Target, a DUF952 domain-containing protein from an Armatimonadota bacterium: MESLYHITTGRDWEAAVASDTPYTLSTLGKTLDEVGFIHCSFAGQVARIANHFYRDQTGLVLLTIDPARLQSPVKVESVAGTDEQFPHLYGPLHPEAVVSCQEFAPGPDGVFTFGVRSES

Starting nanobody, numbered sequentially along its chain: QVQLQESGGGLVQAGGSLRLSCAASGTTISTYVLGWYRQAPGKEREFVATIAANGNTKYADSVKGRFTISRDNAKNTVYLQMNSLKPEDTAVYYCAVEPTGPGSKKYWGQGTQVTVSS

Folding the sequences together gives this model.
Amino acid sequence: MESLYHITTGRDWEAAVASDTPYTLSTLGKTLDEVGFIHCSFAGQVARIANHFYRDQTGLVLLTIDPARLQSPVKVESVAGTDEQFPHLYGPLHPEAVVSCQEFAPGPDGVFTFGVRSES
Amino acid sequence: QVQLQESGGGLVQAGGSLRLSCAASGTTISTYVLGWYRQAPGKEREFVATIAANGNTKYADSVKGRFTISRDNAKNTVYLQMNSLKPEDTAVYYCAVEPTGPGSKKYWGQGTQVTVSS
């Protein structure tokens, strides 16, 4: 399985790292406990999701996750209201599975970009 | 285009039991967070219970120990077992699908009336 990505705030990720506890948030104000999974994205989904749902947010980071280091299963599935499939992590995210944490902000034009190879 | 239809409401004496059902159509519910809410006359709609995609449940304090939410993914149905009913449980009960991530939307059922007589 290719790398997974998760958009969160630096504050929330740093809190998990500083306390040496698993990360248990999901996305857009939801928690693992509330929804049952942590929402993630594949590389090709990152920029679109950021531009559609995260425009006007600051202090974001993009986590790159190695699925081989995860302690909980990943299911590729859709949710109510959309047919698009996303990787969902059904358990806490442990810091050792996160191979990169990068500041994630829109460019000068207000548009998020994410550098991945083109898939056509 | 998720459609939710509640059933199982009615009139019941205090101390009695009812089981509400909520059938979903237009999709499968296995990845959904499903919930029950209620609205008494003149009051705002309030949370009753949820069941997450992984089976975790949460309850309002006022119903803990008396109400049980469950789901049957094969039947595309969520249930609310209501025991030890009290007159203050009288309300219209609504089934809901909770938003869970990008593109996810809140969906409501049409409601079913539960009336608990003293």

All structures described here, and all gains and losses in binding, were computed estimates rather than measurements.

## Mutant 1: G101W

Following G101W, the complex showed improved predicted binding, and this mutant became the current lead. Gly101, in the binder's CDR3 loop, had only grazed the target's Thr27 and Leu28. Tryptophan lay against target residues Thr27, His39, Ile49, Phe53 and Tyr54, taking over His39, Ile49 and Phe53 from its neighbour Pro102. The binder's Thr100 also gained hydrogen bonds to Thr27 and His39, and its Thr31 reached the target's His88. A broad indole ring probably covered this largely aromatic patch better than proline could.

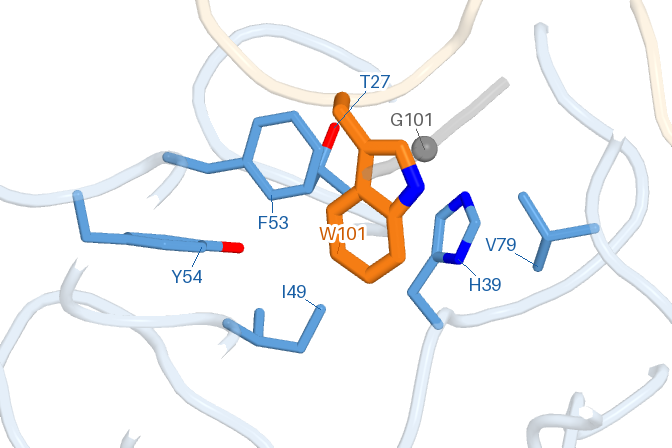
G101W, with the old residue in gray, the new one in orange and target residues including His39, Ile49 and Phe53 in blue. The close-ups each come from a single predicted structure, whose polar contacts are dashed; the text counts only contacts that most of the models share.

## Mutant 2: T31R+N54K

Benchmarked against the current lead, T31R+N54K ranked far lower for predicted binding. In CDR1, Thr31 had touched the target's Phe37, Glu77 and His88, while Asn54 in CDR2 had met its Gly36 and Tyr90. The mutant could not be placed reliably on the target, so its contacts were unknown. Two long, positive side chains may have been hard to fit where short, neutral ones had sat.

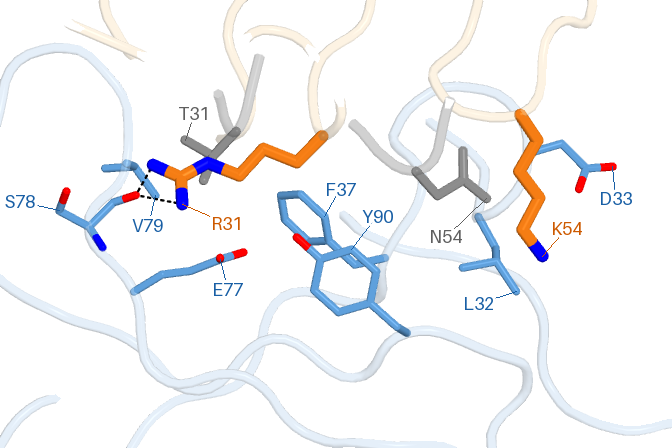
T31R+N54K near the target's Asp33, Phe37, Glu77 and Tyr90.

## Mutant 3: N56D+P102A

The binder bearing N56D+P102A underperformed the current lead in the predictions. Asn56 in CDR2 had brushed the target's Asp33, and Pro102 in CDR3 had rested on its Thr27, Leu28 and Tyr54. No dependable structure emerged for the mutant. An aspartate near Asp33 could have caused repulsion, and alanine offered less surface and rigidity than proline, but the two effects could not be separated.

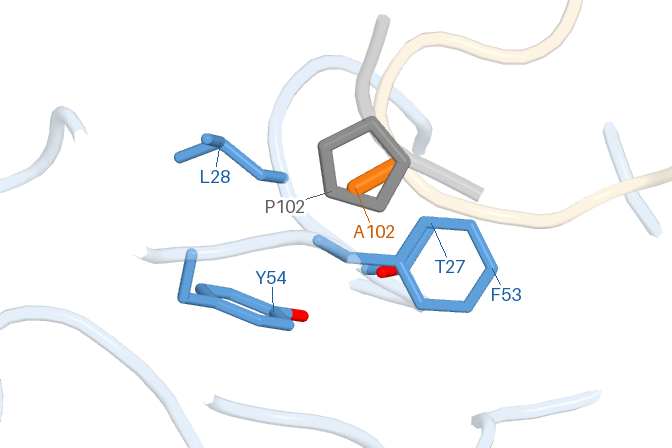
P102A beside the target's Thr27, Leu28, Phe53 and Tyr54.

## Mutant 4: P99N

The outcome of P99N was a predicted gain in binding, and the edit was carried forward. Pro99 in CDR3 had made no lasting contact, whereas asparagine reached the target's Ala80. Further along the loop, Pro102 exchanged the target's Leu28 for Phe53. Proline restricts the backbone, so replacing it may have let CDR3 settle more comfortably.

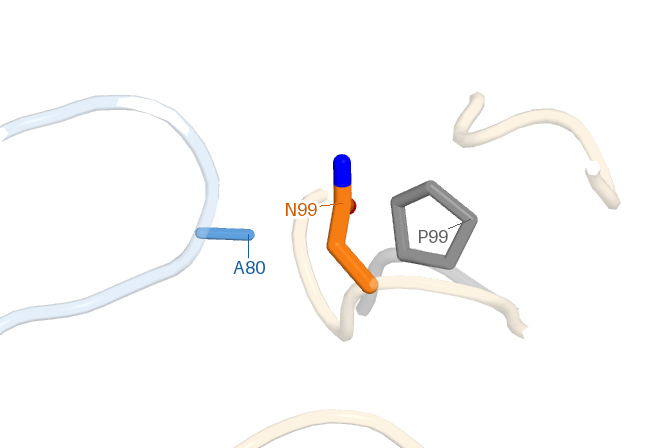
P99N next to the target's Ala80.

## Mutant 5: S30R+T31D

When S30R+T31D was introduced into the current lead, modelled binding weakened. Ser30 in CDR1 had lacked a steady partner, and arginine only skimmed the target's Ser78. Aspartate at binder position 31 kept the target's Phe37, added Val79 and hydrogen-bonded to the Ala80 backbone, but lost Glu77 and His88. The binder's Asn99 also left Ala80. Placing a negative charge near Glu77 was a plausible cost, though this pair did not isolate it.

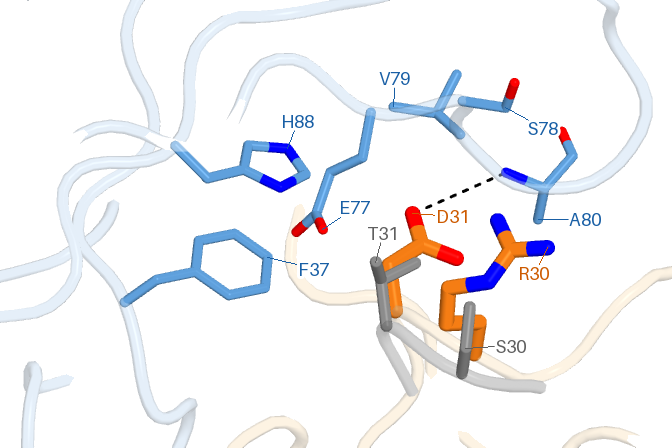
S30R+T31D among target residues including Phe37, Glu77, Ser78 and Ala80.

## Mutant 6: T31Q+N54H

Following T31Q+N54H, the complex showed impaired binding in the model. The binder's Gln31 kept the target's Phe37 and His88 and hydrogen-bonded to the Ser78 backbone, but gave up Glu77. His54 in CDR2 kept the target's Gly36 and traded Tyr90 for Asp33. Elsewhere on the binder, Lys58 moved its salt bridge from Asp33 to the adjacent Glu34, Asn99 lost the target's Ala80, and Trp101 picked up the target's Thr27 and Tyr54. Such scattered changes suggested that the larger side chains had nudged the whole interface.

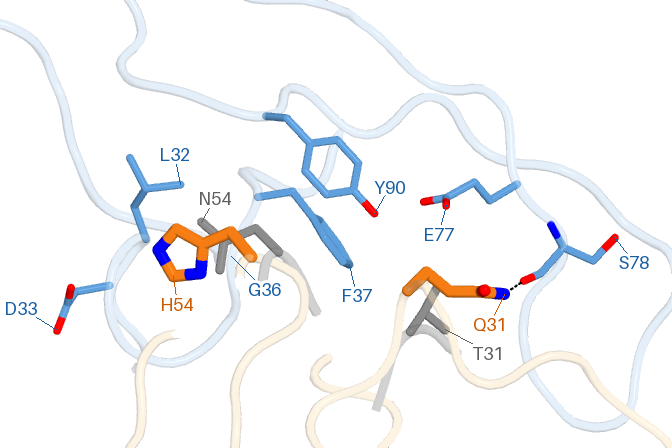
T31Q+N54H with the target's Asp33, Gly36, Phe37, Ser78 and Tyr90.

## Mutant 7: Y32V+E98L

Compared with the current lead, Y32V+E98L ranked much lower for computed binding. Tyr32 in CDR1 had leaned on the target's Ala80, and Glu98 in CDR3 had formed a salt bridge with its Lys30. The mutant's placement was too uncertain to interpret. Leucine cannot form that charge pair, a likely penalty, although shrinking the tyrosine may also have mattered.

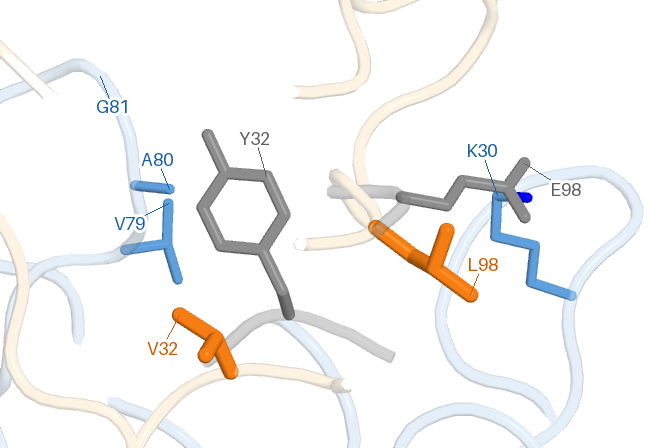
Y32V+E98L near the target's Lys30, Val79, Ala80 and Gly81.

## Mutant 8: T100L

The binder bearing T100L was predicted to fall far short of the current lead. Thr100 in CDR3 had touched the target's Val35 and His39, hydrogen-bonding to the latter. Leucine retained a backbone hydrogen bond to the target's Thr27 and pressed against Thr27, Phe37 and His39, but lost Val35 and the bond to His39. Its neighbours Asn99, Trp101 and Pro102 lost the target's Ala80, Phe86 and Phe53, respectively. Despite new contacts elsewhere with target residues Ser78 and Leu28, leucine seemed too bulky to leave the loop well seated.

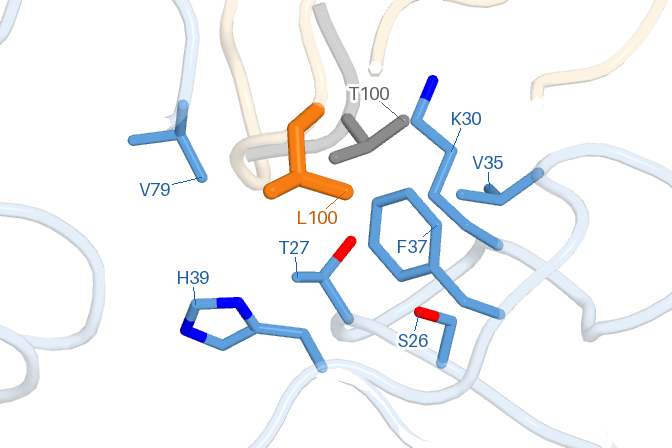
T100L amid the target's Thr27, Val35, Phe37 and His39.

## Mutant 9: Y32M+V33I

Y32M+V33I brought a gain in predicted binding, and both CDR1 edits joined the current lead. Methionine preserved tyrosine's contact with the target's Ala80. The binder's Val33 had scarcely reached the target's Glu34 and Val35, whereas isoleucine sat firmly against both. In CDR3, Pro102 regained the target's Leu28, while Asn99 slipped away from Ala80. Isoleucine's extra carbon plausibly closed a small gap, but methionine may have shared the credit.

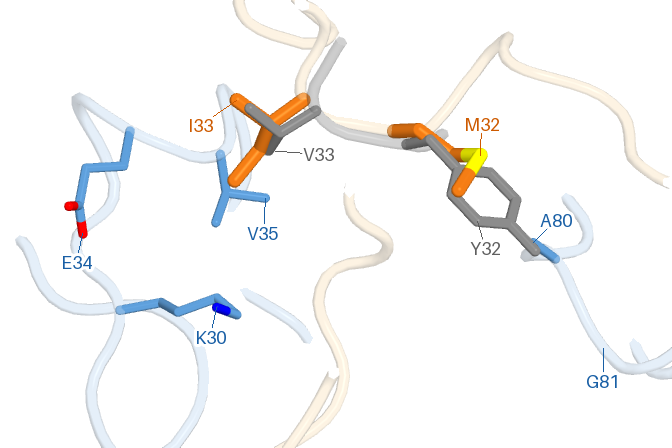
Y32M+V33I beside the target's Glu34, Val35 and Ala80.

## Mutant 10: S30R+T100S

When S30R+T100S was introduced, computed binding improved, and both edits were kept. Arg30 in CDR1 made only a glancing contact with the target's Glu77, where serine had made no steady one. Ser100 in CDR3 maintained the backbone hydrogen bond to the target's Thr27 and the contact with Val35, and added Phe37.

These modest changes did not clearly explain the gain, although a small polar residue at position 100 made sense after the leucine result. S30R had now appeared in both a losing and a winning pair, which cast more suspicion on T31D in mutant 5.

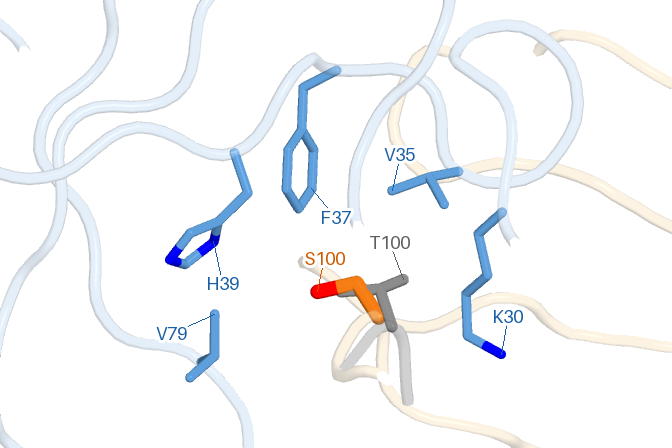
T100S with the target's Val35, Phe37 and His39.

## Mutant 11: P102T

Following P102T, the complex showed weaker predicted binding. Pro102 in CDR3 had spanned the target's Thr27, Leu28, Phe53 and Tyr54. Threonine stayed against Leu28 and hydrogen-bonded to its backbone and to Thr27, but left both aromatic rings. The binder's Ser104 also lost its hydrogen bond to the target's Lys30. New hydrogen bonds must repay the cost of shedding water, and these apparently did not make up for proline's packing and stiffness.

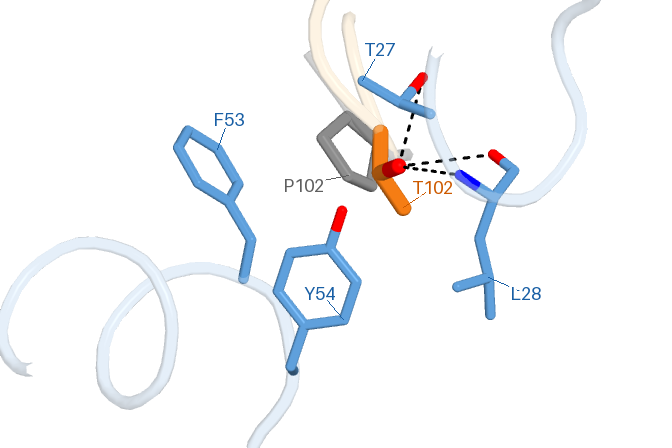
P102T near the target's Thr27, Leu28, Phe53 and Tyr54.

## Mutant 12: T31S+A53Q

Set against the current lead, T31S+A53Q ranked far lower for modelled binding. The binder's Thr31 had contacted the target's Phe37 and Glu77. Ala53 in CDR2 had also touched Phe37, while sharing a backbone-to-backbone hydrogen bond with the target's Val35. The mutant yielded no trustworthy arrangement. Glutamine may have been too large for a spot where the backbones came so close, and serine lacked a methyl group that could have aided packing.

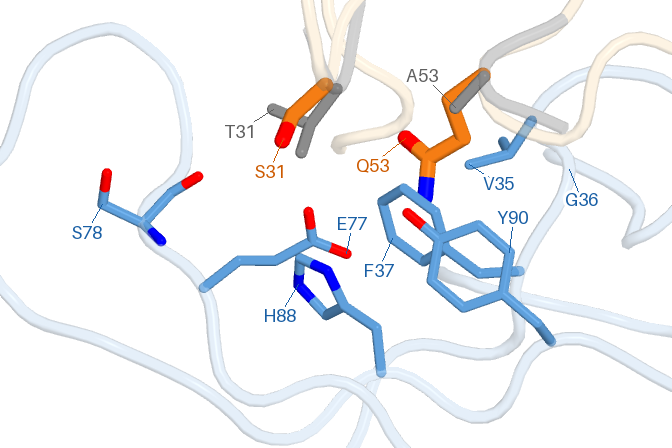
T31S+A53Q laid onto the current lead's pose, with the target's Val35, Phe37 and Glu77.

## Mutant 13: A52L+N99S

The binder bearing A52L+N99S underperformed the current lead by a wide predicted margin. Ala52 in CDR2 had touched only the target's Val35. Leucine reached Glu34 and Gly36 as well, but the backbone hydrogen bond between the binder's Ala53 and Val35 disappeared. Ser99 in CDR3, like asparagine before it, merely brushed the target's Lys30 and Ala80. Leucine was therefore the likelier cause, perhaps wedging the backbones apart even as it touched more residues.

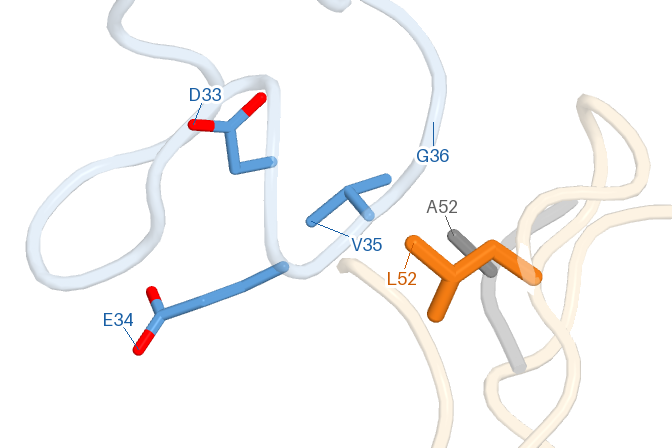
A52L against the target's Asp33, Glu34, Val35 and Gly36.

## Mutant 14: I33V+S104G

The outcome of I33V+S104G was a reduction in predicted binding. Returning binder position 33 to valine kept the target's Val35 but gave up Glu34. In CDR3, Ser104 had hydrogen-bonded to the target's Lys30, which glycine hardly reached. Each edit removed an interaction, so the result was consistent with a benefit from Ile33 without proving one.

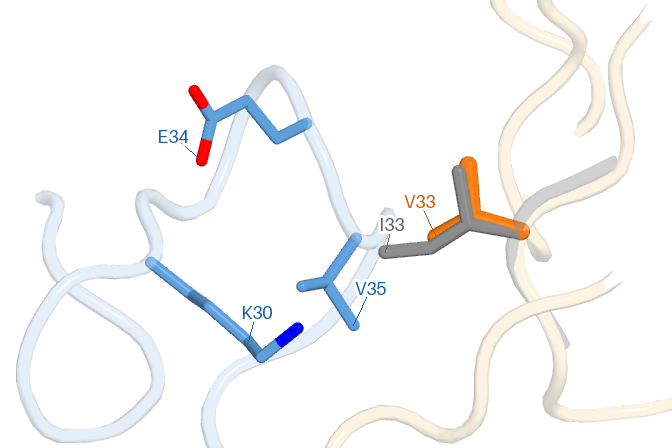
I33V beside the target's Lys30, Glu34 and Val35.

## Mutant 15: I33F+K58P

When I33F+K58P was introduced into the current lead, computed binding weakened sharply. Phe33 in CDR1 retained isoleucine's contacts with the target's Glu34 and Val35 and added Lys30. In CDR2, proline abolished the salt bridge from Lys58 to the target's Asp33 and found no steady partner. The binder's Asn56 gained a hydrogen bond to the Asp33 backbone, while its Thr31 lost the target's Phe37. The missing charge pair, backbone strain from proline and crowding by phenylalanine were all possible causes.

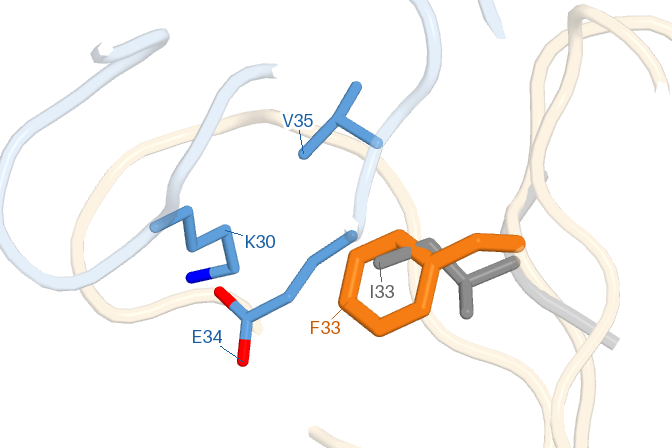
I33F with the target's Lys30, Glu34 and Val35.

## Mutant 16: W101F

Following W101F, the complex showed impaired predicted binding. Trp101 in CDR3 had contacted the target's His39, Ile49, Phe53, Val79 and Phe86. Phenylalanine held on to His39, Phe53 and Val79 but missed Ile49 and Phe86. Aromatic character alone was apparently not enough to replace the reach of tryptophan's double ring.

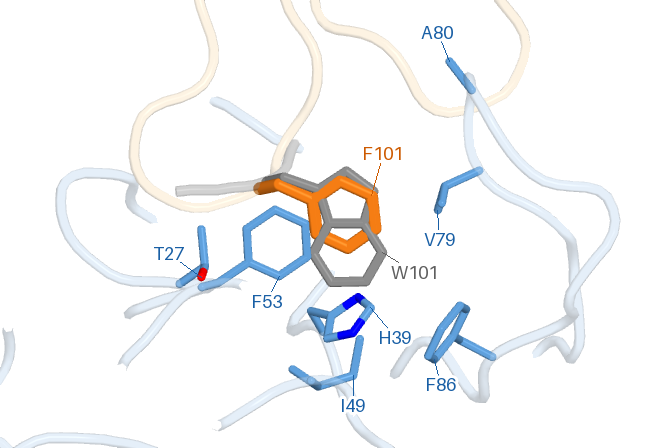
W101F among the target's His39, Ile49, Phe53, Val79 and Phe86.

## The final design and what the target favored

The best design was mutant 10, which carried S30R+Y32M+V33I+P99N+T100S+G101W. It ranked far above the starting nanobody for predicted binding, and its interface was modelled with confidence.

Final sequence: QVQLQESGGGLVQAGGSLRLSCAASGTTIRTMILGWYRQAPGKEREFVATIAANGNTKYADSVKGRFTISRDNAKNTVYLQMNSLKPEDTAVYYCAVENSWPGSKKYWGQGTQVTVSS

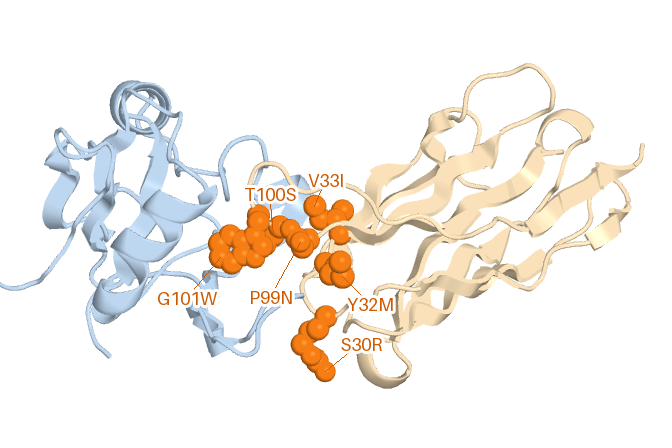
The whole final complex, with the target in pale blue, the binder in pale orange and side chains that differ from the start as orange spheres.

In CDR3, the predictions favored a large aromatic side chain at position 101, with tryptophan reaching across the target's His39, Ile49, Phe53, Val79 and Phe86. Around it they preferred a small hydroxyl-bearing residue at 100, proline at 102, and asparagine over proline at 99.

The other preferences rested on paired edits and were less certain. Along the target's Glu34 to Phe37 stretch, the predictions favored the binder's compact Thr31, medium-sized hydrophobic Ile33, small Ala52 and Ala53, and short, neutral Asn54. Its Met32 supplied a nonpolar contact with the target's Ala80. They also favored keeping the polar links from the binder's Glu98 and Ser104 to the target's Lys30, and from the binder's Lys58 to the target's Asp33.

The changes to avoid, by these predictions, were added bulk at binder positions 52, 53 and 100, long or charged residues at 31, a smaller ring at 101, and removal of either salt bridge.